Q: How can a small helical binder cover a site where exposed methionines and tryptophans lie among charged side chains? The target is a DUF4440 domain-containing protein from Bacilli.

Target sequence: MIEEILKNRYRQVNNAMVAKDTKNLAELIAPDSVLVHMMGYVQPVKEWLGPIESEEMGYYAWQEDAIKAIYIADNTASLVGQSRVKAQIWRVESATWRLQIKMDFEKIDNDWKIIKQSASTY

Starting minibinder: ESLETLRKYFGYAVLGAEYQIGEALEKAAKSRENPEAREQAEHAPEDAGIFLRSAARLFREIIEKERALQ

Structure prediction before any mutation:
């Protein structure tokens, strides 16, 4: 079912962030995708993956709380994932964040690719 | 870390704090009518605090580095 595929993409991204598996992230995420930070900074995926490799952006643990607001159209989809993520972003104090991600997908070559992620807190 | 990098990190922390303060105030205003907003409002001050403390620390480091360059 498409719903379970999309939920699995959300979980795969979180697992890859903690594992620092930027190869897997690059396979899951469209190359021209962006991460919109909660304060409005739009970060290209290339820039976003670099700090993960350099450990300037450290994700240490994650735990899923909810995946909700799943919407599926013919070639687009979205969900809202809510997880507790232990992270240190640049020099901001390390903490466990109640991190909400709106994850947008597009069906490309019969594969659901992530094309945008928008971060907030819940 | 270079002065340019410290200023970038400081700016990120300041903008993060501003965002979380705004969220906390908005959620507090709605909390009497909305249980979800009330729960979110309980966490927002702590989130803002993380950014504010980080910004203050980074600012001290910037001043210390400026002083060391003289």
């Amino acid at each position: 079912m498409i719903e379970e595929i999309l939920k699995n993409r959300y979980r795969q991204v979180n697992n890859a962030m903690v594992a620092k598996d930027t190869k897997n992230l690059a396979e899951l995420i469209a190359p021209d995708s962006v991460l919109v930070h909660m304060m409005g900074y739009v970060q290209p995926v290339k820039e976003w993956l670099g700090p993960i490799e350099s450990e300037e952006m450290g994700y240490y643990a994650w735990q899923e709380d909810a995946i909700k607001a799943i919407y599926i159209a013919d070639n687009t989809a979205s969900l809202v994932g809510q997880s507790r993520v232990k992270a240190q972003i640049w020099r901001v104090e390390s903490a466990t964040w109640r991190l909400q991600i709106k994850m947008d997908f597009e069906k490309i070559d019969n594969d659901w690719k992530i094309i945008k992620q928008s971060a907030s807190t819940y | 870390e270079s002065l340019e990098t410290l200023r970038k990190y400081f700016g990120y922390a300041v903008l993060g704090a501003e965002y979380q303060i705004g969220e906390a105030l908005e959620k507090a205003a709605k909390s009497r009518e909305n249980p979800e907003a009330r729960e979110q409002a309980e966490h927002a001050p702590e989130d803002a605090g993380i950014f504010l403390r980080s910004a203050a620390r980074l600012f001290r480091e910037i001043i210390e580095k400026e002083r060391a360059l003289q």

A: It has to bury greasy surface while leaving the charges access to water or a partner. All structures and binding outcomes here come from computation, not measurement.

Q: The first trial is Tyr9Asp/Ile50Met. Binder Tyr9 hydrogen-bonds to target Glu56 and touches Trp90 and Arg91, while Ile50 rests on target Ala95 and Trp97. What happens?

A: The variant ranks far lower than the start, with no reliable placement. Losing the aromatic ring may be responsible, but neither mutation is isolated.

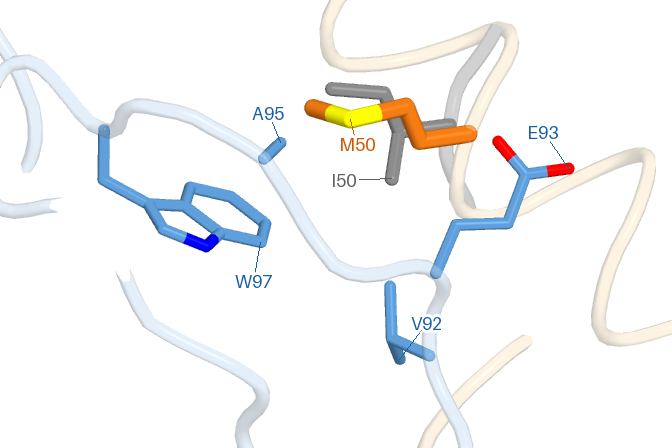
Ile50Met near target Ala95 and Trp97, with the old side chain gray, the new orange and target residues blue. Dashes in these pictures mark polar contacts in a single prediction; a bond that most other predictions lack is treated as absent in the text.

Q: What about Glu1Tyr/Ser54Leu? Glu1 pairs with target Arg91; Ser54 touches target Val92 and hydrogen-bonds to the Glu93 backbone.

A: It ranks lower. Tyr1 meets target Trp90, Leu54 meets target Ile89 and Val92, and the binder shifts. The new packing probably fails to repay the lost polar bonds.

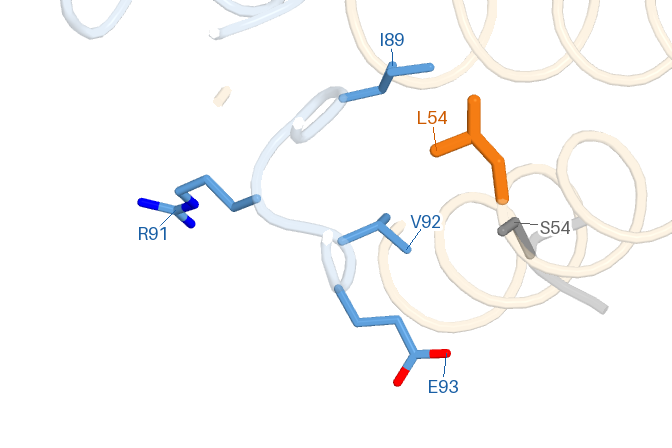
Ser54Leu beside target Ile89, Val92 and Glu93.

Q: Phe51 sits against target Met38, Val92 and Trp97. How does Phe51His fare?

A: The predicted effect is strongly negative, and no dependable pose emerges. This version of the binder may need that hydrophobic packing to settle.

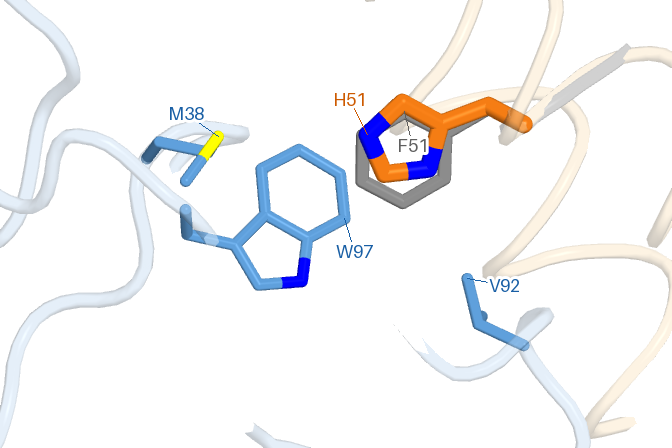
Phe51His overlaid on the earlier pose, with target Met38, Val92 and Trp97.

Q: And Asp47Phe, where the second helix touches target Trp97?

A: It scores above the start and becomes the current lead. Phe47 contacts target Trp97, Arg98 and Thr121. A ring likely suits the tryptophan surface better than a carboxylate, which is costly to strip of water.

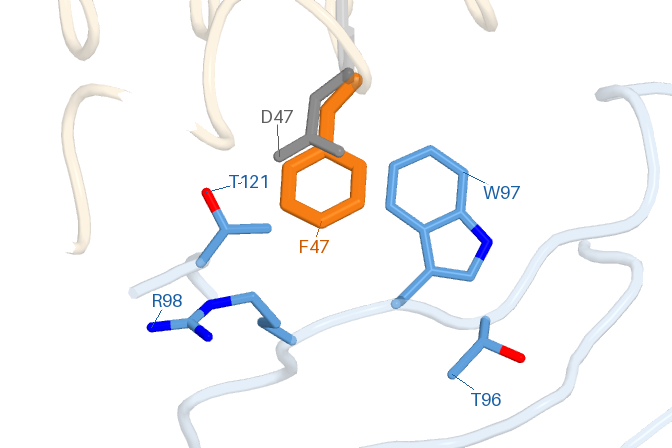
Asp47Phe with target Trp97, Arg98 and Thr121.

Q: On that lead, what does Tyr12Phe/Ala24Phe do? In the first helix, Tyr12 touches target Met39, Tyr41 and Trp90; Ala24 has no lasting target contact.

A: It ranks higher, so both mutations join the current lead. Phe12 keeps the same neighbors, suggesting the hydroxyl is dispensable, and Phe24 finds no steady partner. The contacts do not show which mutation helps.

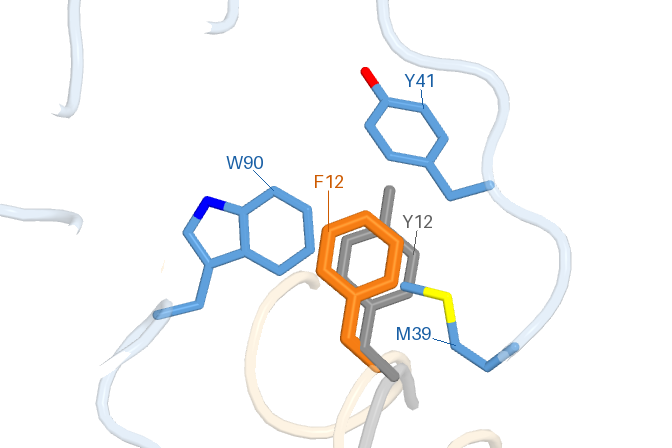
Tyr12Phe among target Met39, Tyr41 and Trp90.

Q: Phe47Asp/Ser54Asp replaces the ring on target Trp97 and the serine by target Glu93. What follows?

A: It is predicted to bind far worse and cannot be placed reliably. Plausibly it both loses packing and sets one acid against another.

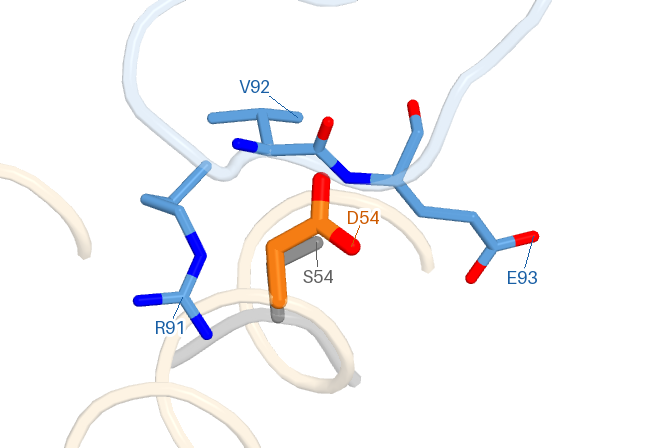
Ser54Asp overlaid on the earlier pose, near target Arg91, Val92 and Glu93.

Q: Glu39 forms a salt bridge with target Arg98, and Gln40 touches target Tyr122. What of Glu39Tyr/Gln40Met?

A: It scores far below the current lead, without a convincing pose. Removing the arginine's charge partner is one possible cause.

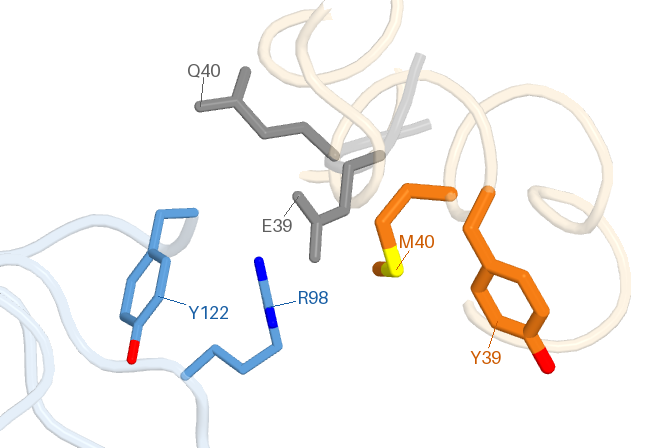
Glu39Tyr/Gln40Met overlaid on the earlier pose, with target Arg98 and Tyr122.

Q: How about Phe47His alone, changing the ring against target Trp97, Arg98 and Thr121?

A: The predicted effect is negative. His47 reaches the same residues, so the difference probably lies in its smaller, more polar ring.

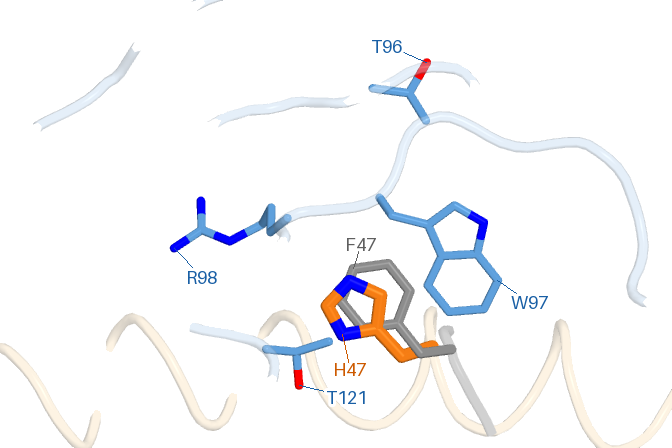
Phe47His beside target Trp97, Arg98 and Thr121.

Q: Phe12Leu/Phe47Asp changes that ring and the one on target Met39, Tyr41 and Trp90. Where does it rank?

A: Far lower, with no trustworthy pose. Asp47 is already unfavorable alone, so the leucine's share is unknown.

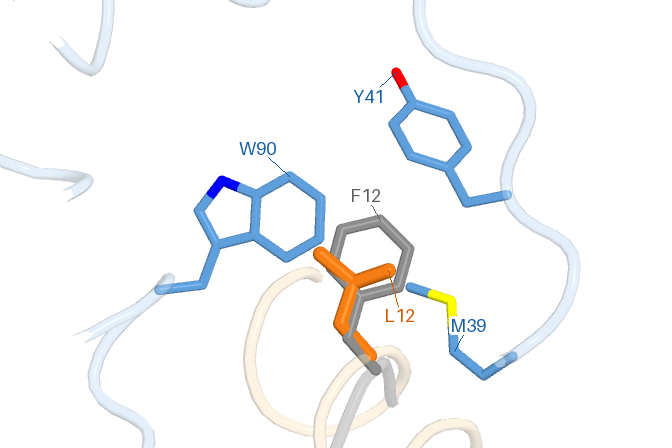
Phe12Leu overlaid on the earlier pose, with target Met39, Tyr41 and Trp90.

Q: And His43Glu/Phe47Ala, where both original residues lean on target Arg98?

A: It is predicted to bind much worse. Glu43 gains a salt bridge to that arginine, but Ala47 only grazes target Trp97. The added charge pair apparently cannot replace the ring.

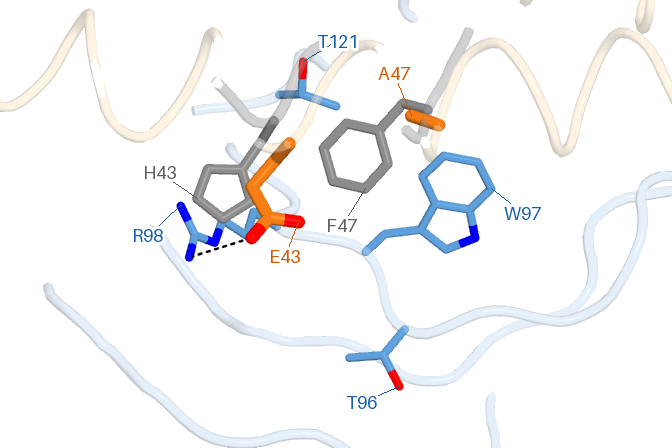
His43Glu/Phe47Ala near target Trp97 and Arg98.

Q: Tyr19 touches target Met38, and Arg53 pairs with target Glu93. What does Tyr19His/Arg53Ser give?

A: It ranks lower. His19 keeps its methionine contact and adds a hydrogen bond to that backbone, while Ser53 hardly reaches the glutamate. The lost salt bridge may outweigh the gain.

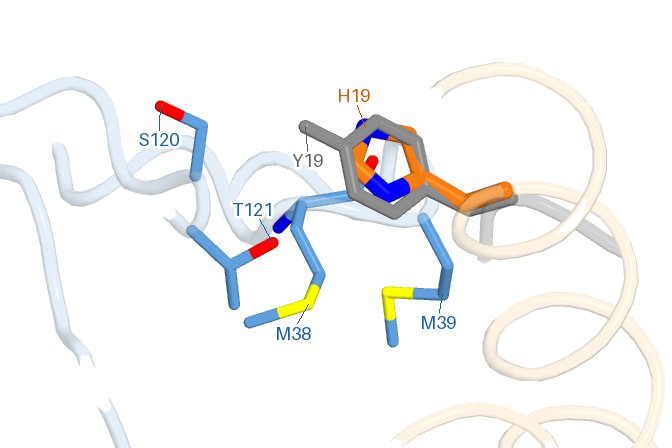
Tyr19His with target Met38, Met39, Ser120 and Thr121.

Q: What about Glu39Asp/Ser54Tyr, altering the partners of target Arg98 and the Glu93 backbone?

A: The predicted effect is large and negative. Asp39 retains the salt bridge. Tyr54 loses the backbone bond and meets target Ile89, Trp90 and Val92, while binder Glu1 and Tyr9 lose polar contacts. Its bulk may disturb the fit along this target loop.

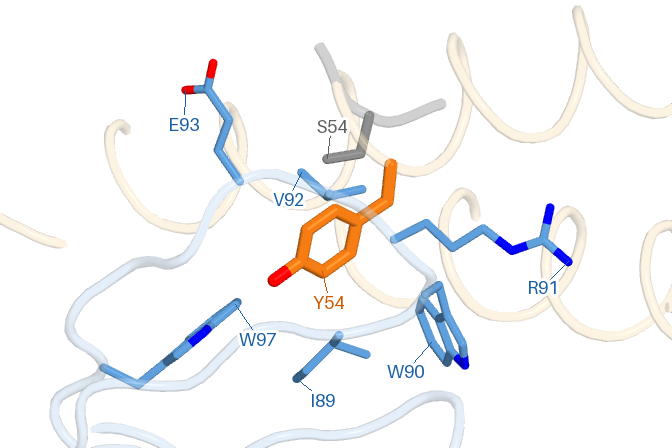
Ser54Tyr with target Ile89, Trp90, Val92 and Glu93.

Q: Phe47Asp/Glu61Gln changes the ring on target Trp97 and an acid paired with target Arg91. How does it score?

A: Far below the current lead. Asp47 bridges to target Arg98, but Gln61 has no stable contact. Both the missing ring and the broken charge pair could contribute.

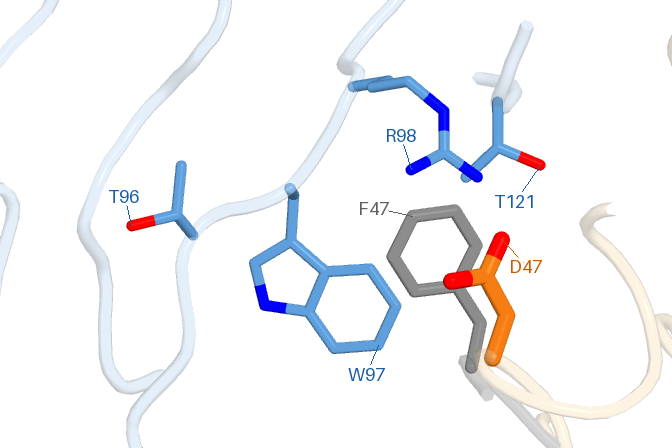
Phe47Asp beside target Trp97 and Arg98.

Q: Gln20 hydrogen-bonds to target Thr121, as Ser54 does to the target's Glu93 backbone. What happens with Gln20Arg/Ser54Tyr?

A: It ranks far lower, and its placement is uncertain. Crowding at position 54 is again plausible, though Arg20 may also cost something.

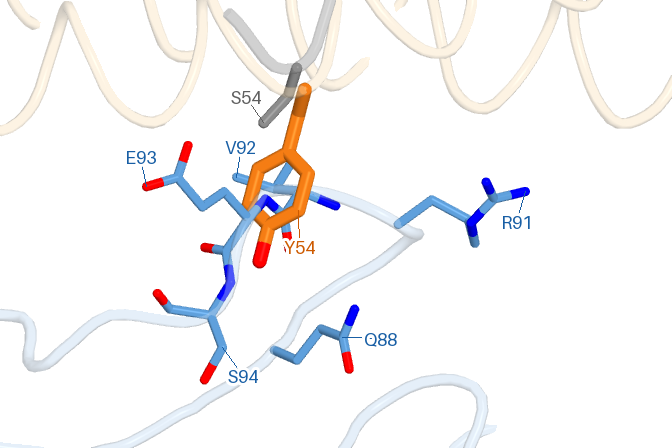
Ser54Tyr overlaid on the earlier pose, near target Arg91, Val92 and Glu93.

Q: And Pro45Leu/Phe51His? Pro45 makes no consistent target contact; Phe51 touches target Met38, Val92 and Trp97.

A: It is predicted to bind better and becomes the current lead. His51 keeps target Val92 and Trp97, and Leu45 has no steady target partner. Replacing proline may regularize the second helix. Phe51His alone ranks far lower in the starting design, so context seems to matter, but the intervening mutations prevent crediting Leu45 alone.

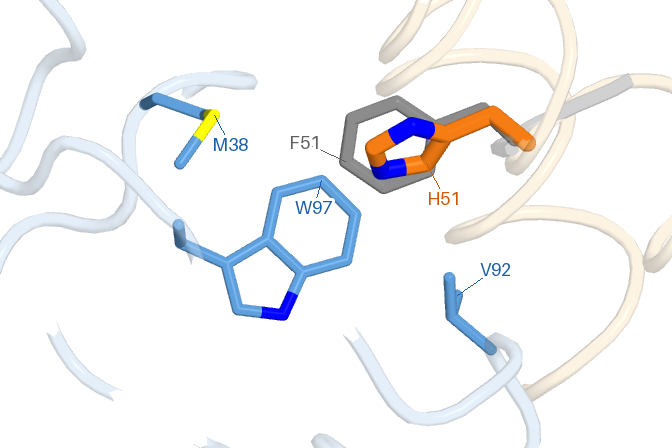
Phe51His with target Met38, Val92 and Trp97.

Q: From there, what does His51Phe/Ser54Asp do? Both original residues touch target Val92, and the serine still holds its backbone bond.

A: It scores below the current lead. Phe51 regains target Met38. Asp54 keeps the backbone bond but brings its charge near target Glu93, so repulsion is a likely contributor.

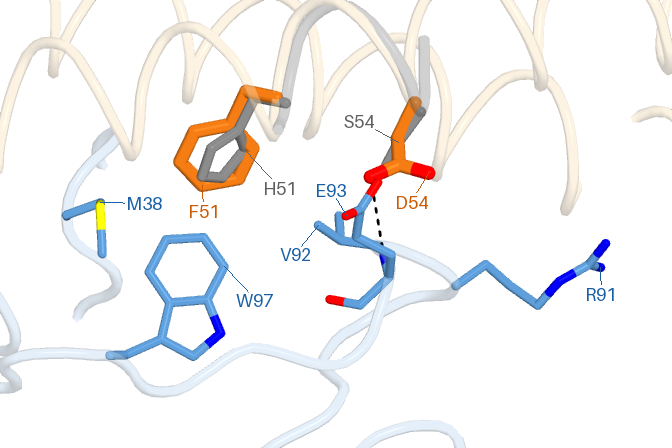
His51Phe/Ser54Asp with target Met38, Val92, Glu93 and Trp97.

Q: Which design ranks highest overall?

A: The one carrying Tyr12Phe/Ala24Phe/Pro45Leu/Asp47Phe/Phe51His. It ranks far higher than the start, with a confidently predicted interface.

Final sequence: ESLETLRKYFGFAVLGAEYQIGEFLEKAAKSRENPEAREQAEHALEFAGIHLRSAARLFREIIEKERALQ

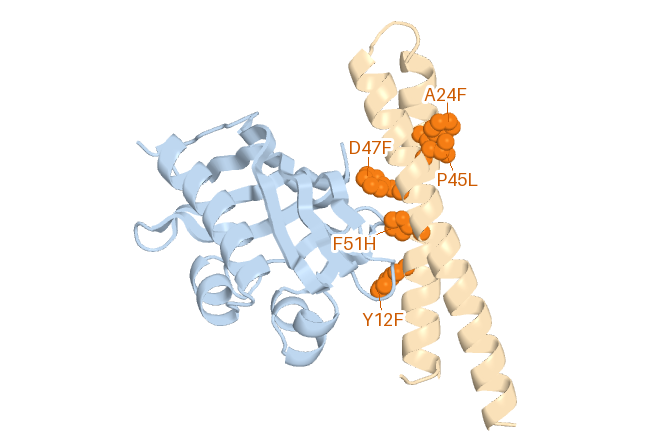
The final complex, with the target pale blue, the binder pale orange and side chains that differ from the start as orange spheres.

Q: So what does this target want from a binder?

A: The predictions most clearly favor a hydrophobic ring at binder position 47, against target Trp97 and Arg98. The best design also has Phe12 and Tyr9 around target Trp90, and Ile50 on target Trp97. Histidine is accepted at 51 in a design without proline at 45.

Around that core, the predictions favor a small, neutral serine at 54, Gln20 by target Thr121, and complementary charges: binder Glu39, Arg53 and Glu61 facing target Arg98, Glu93 and Arg91, respectively. These preferences rest on paired mutations and are less certain. The predictions disfavor small or polar residues at 47, bulk or negative charge at 54, and giving up those salt bridges.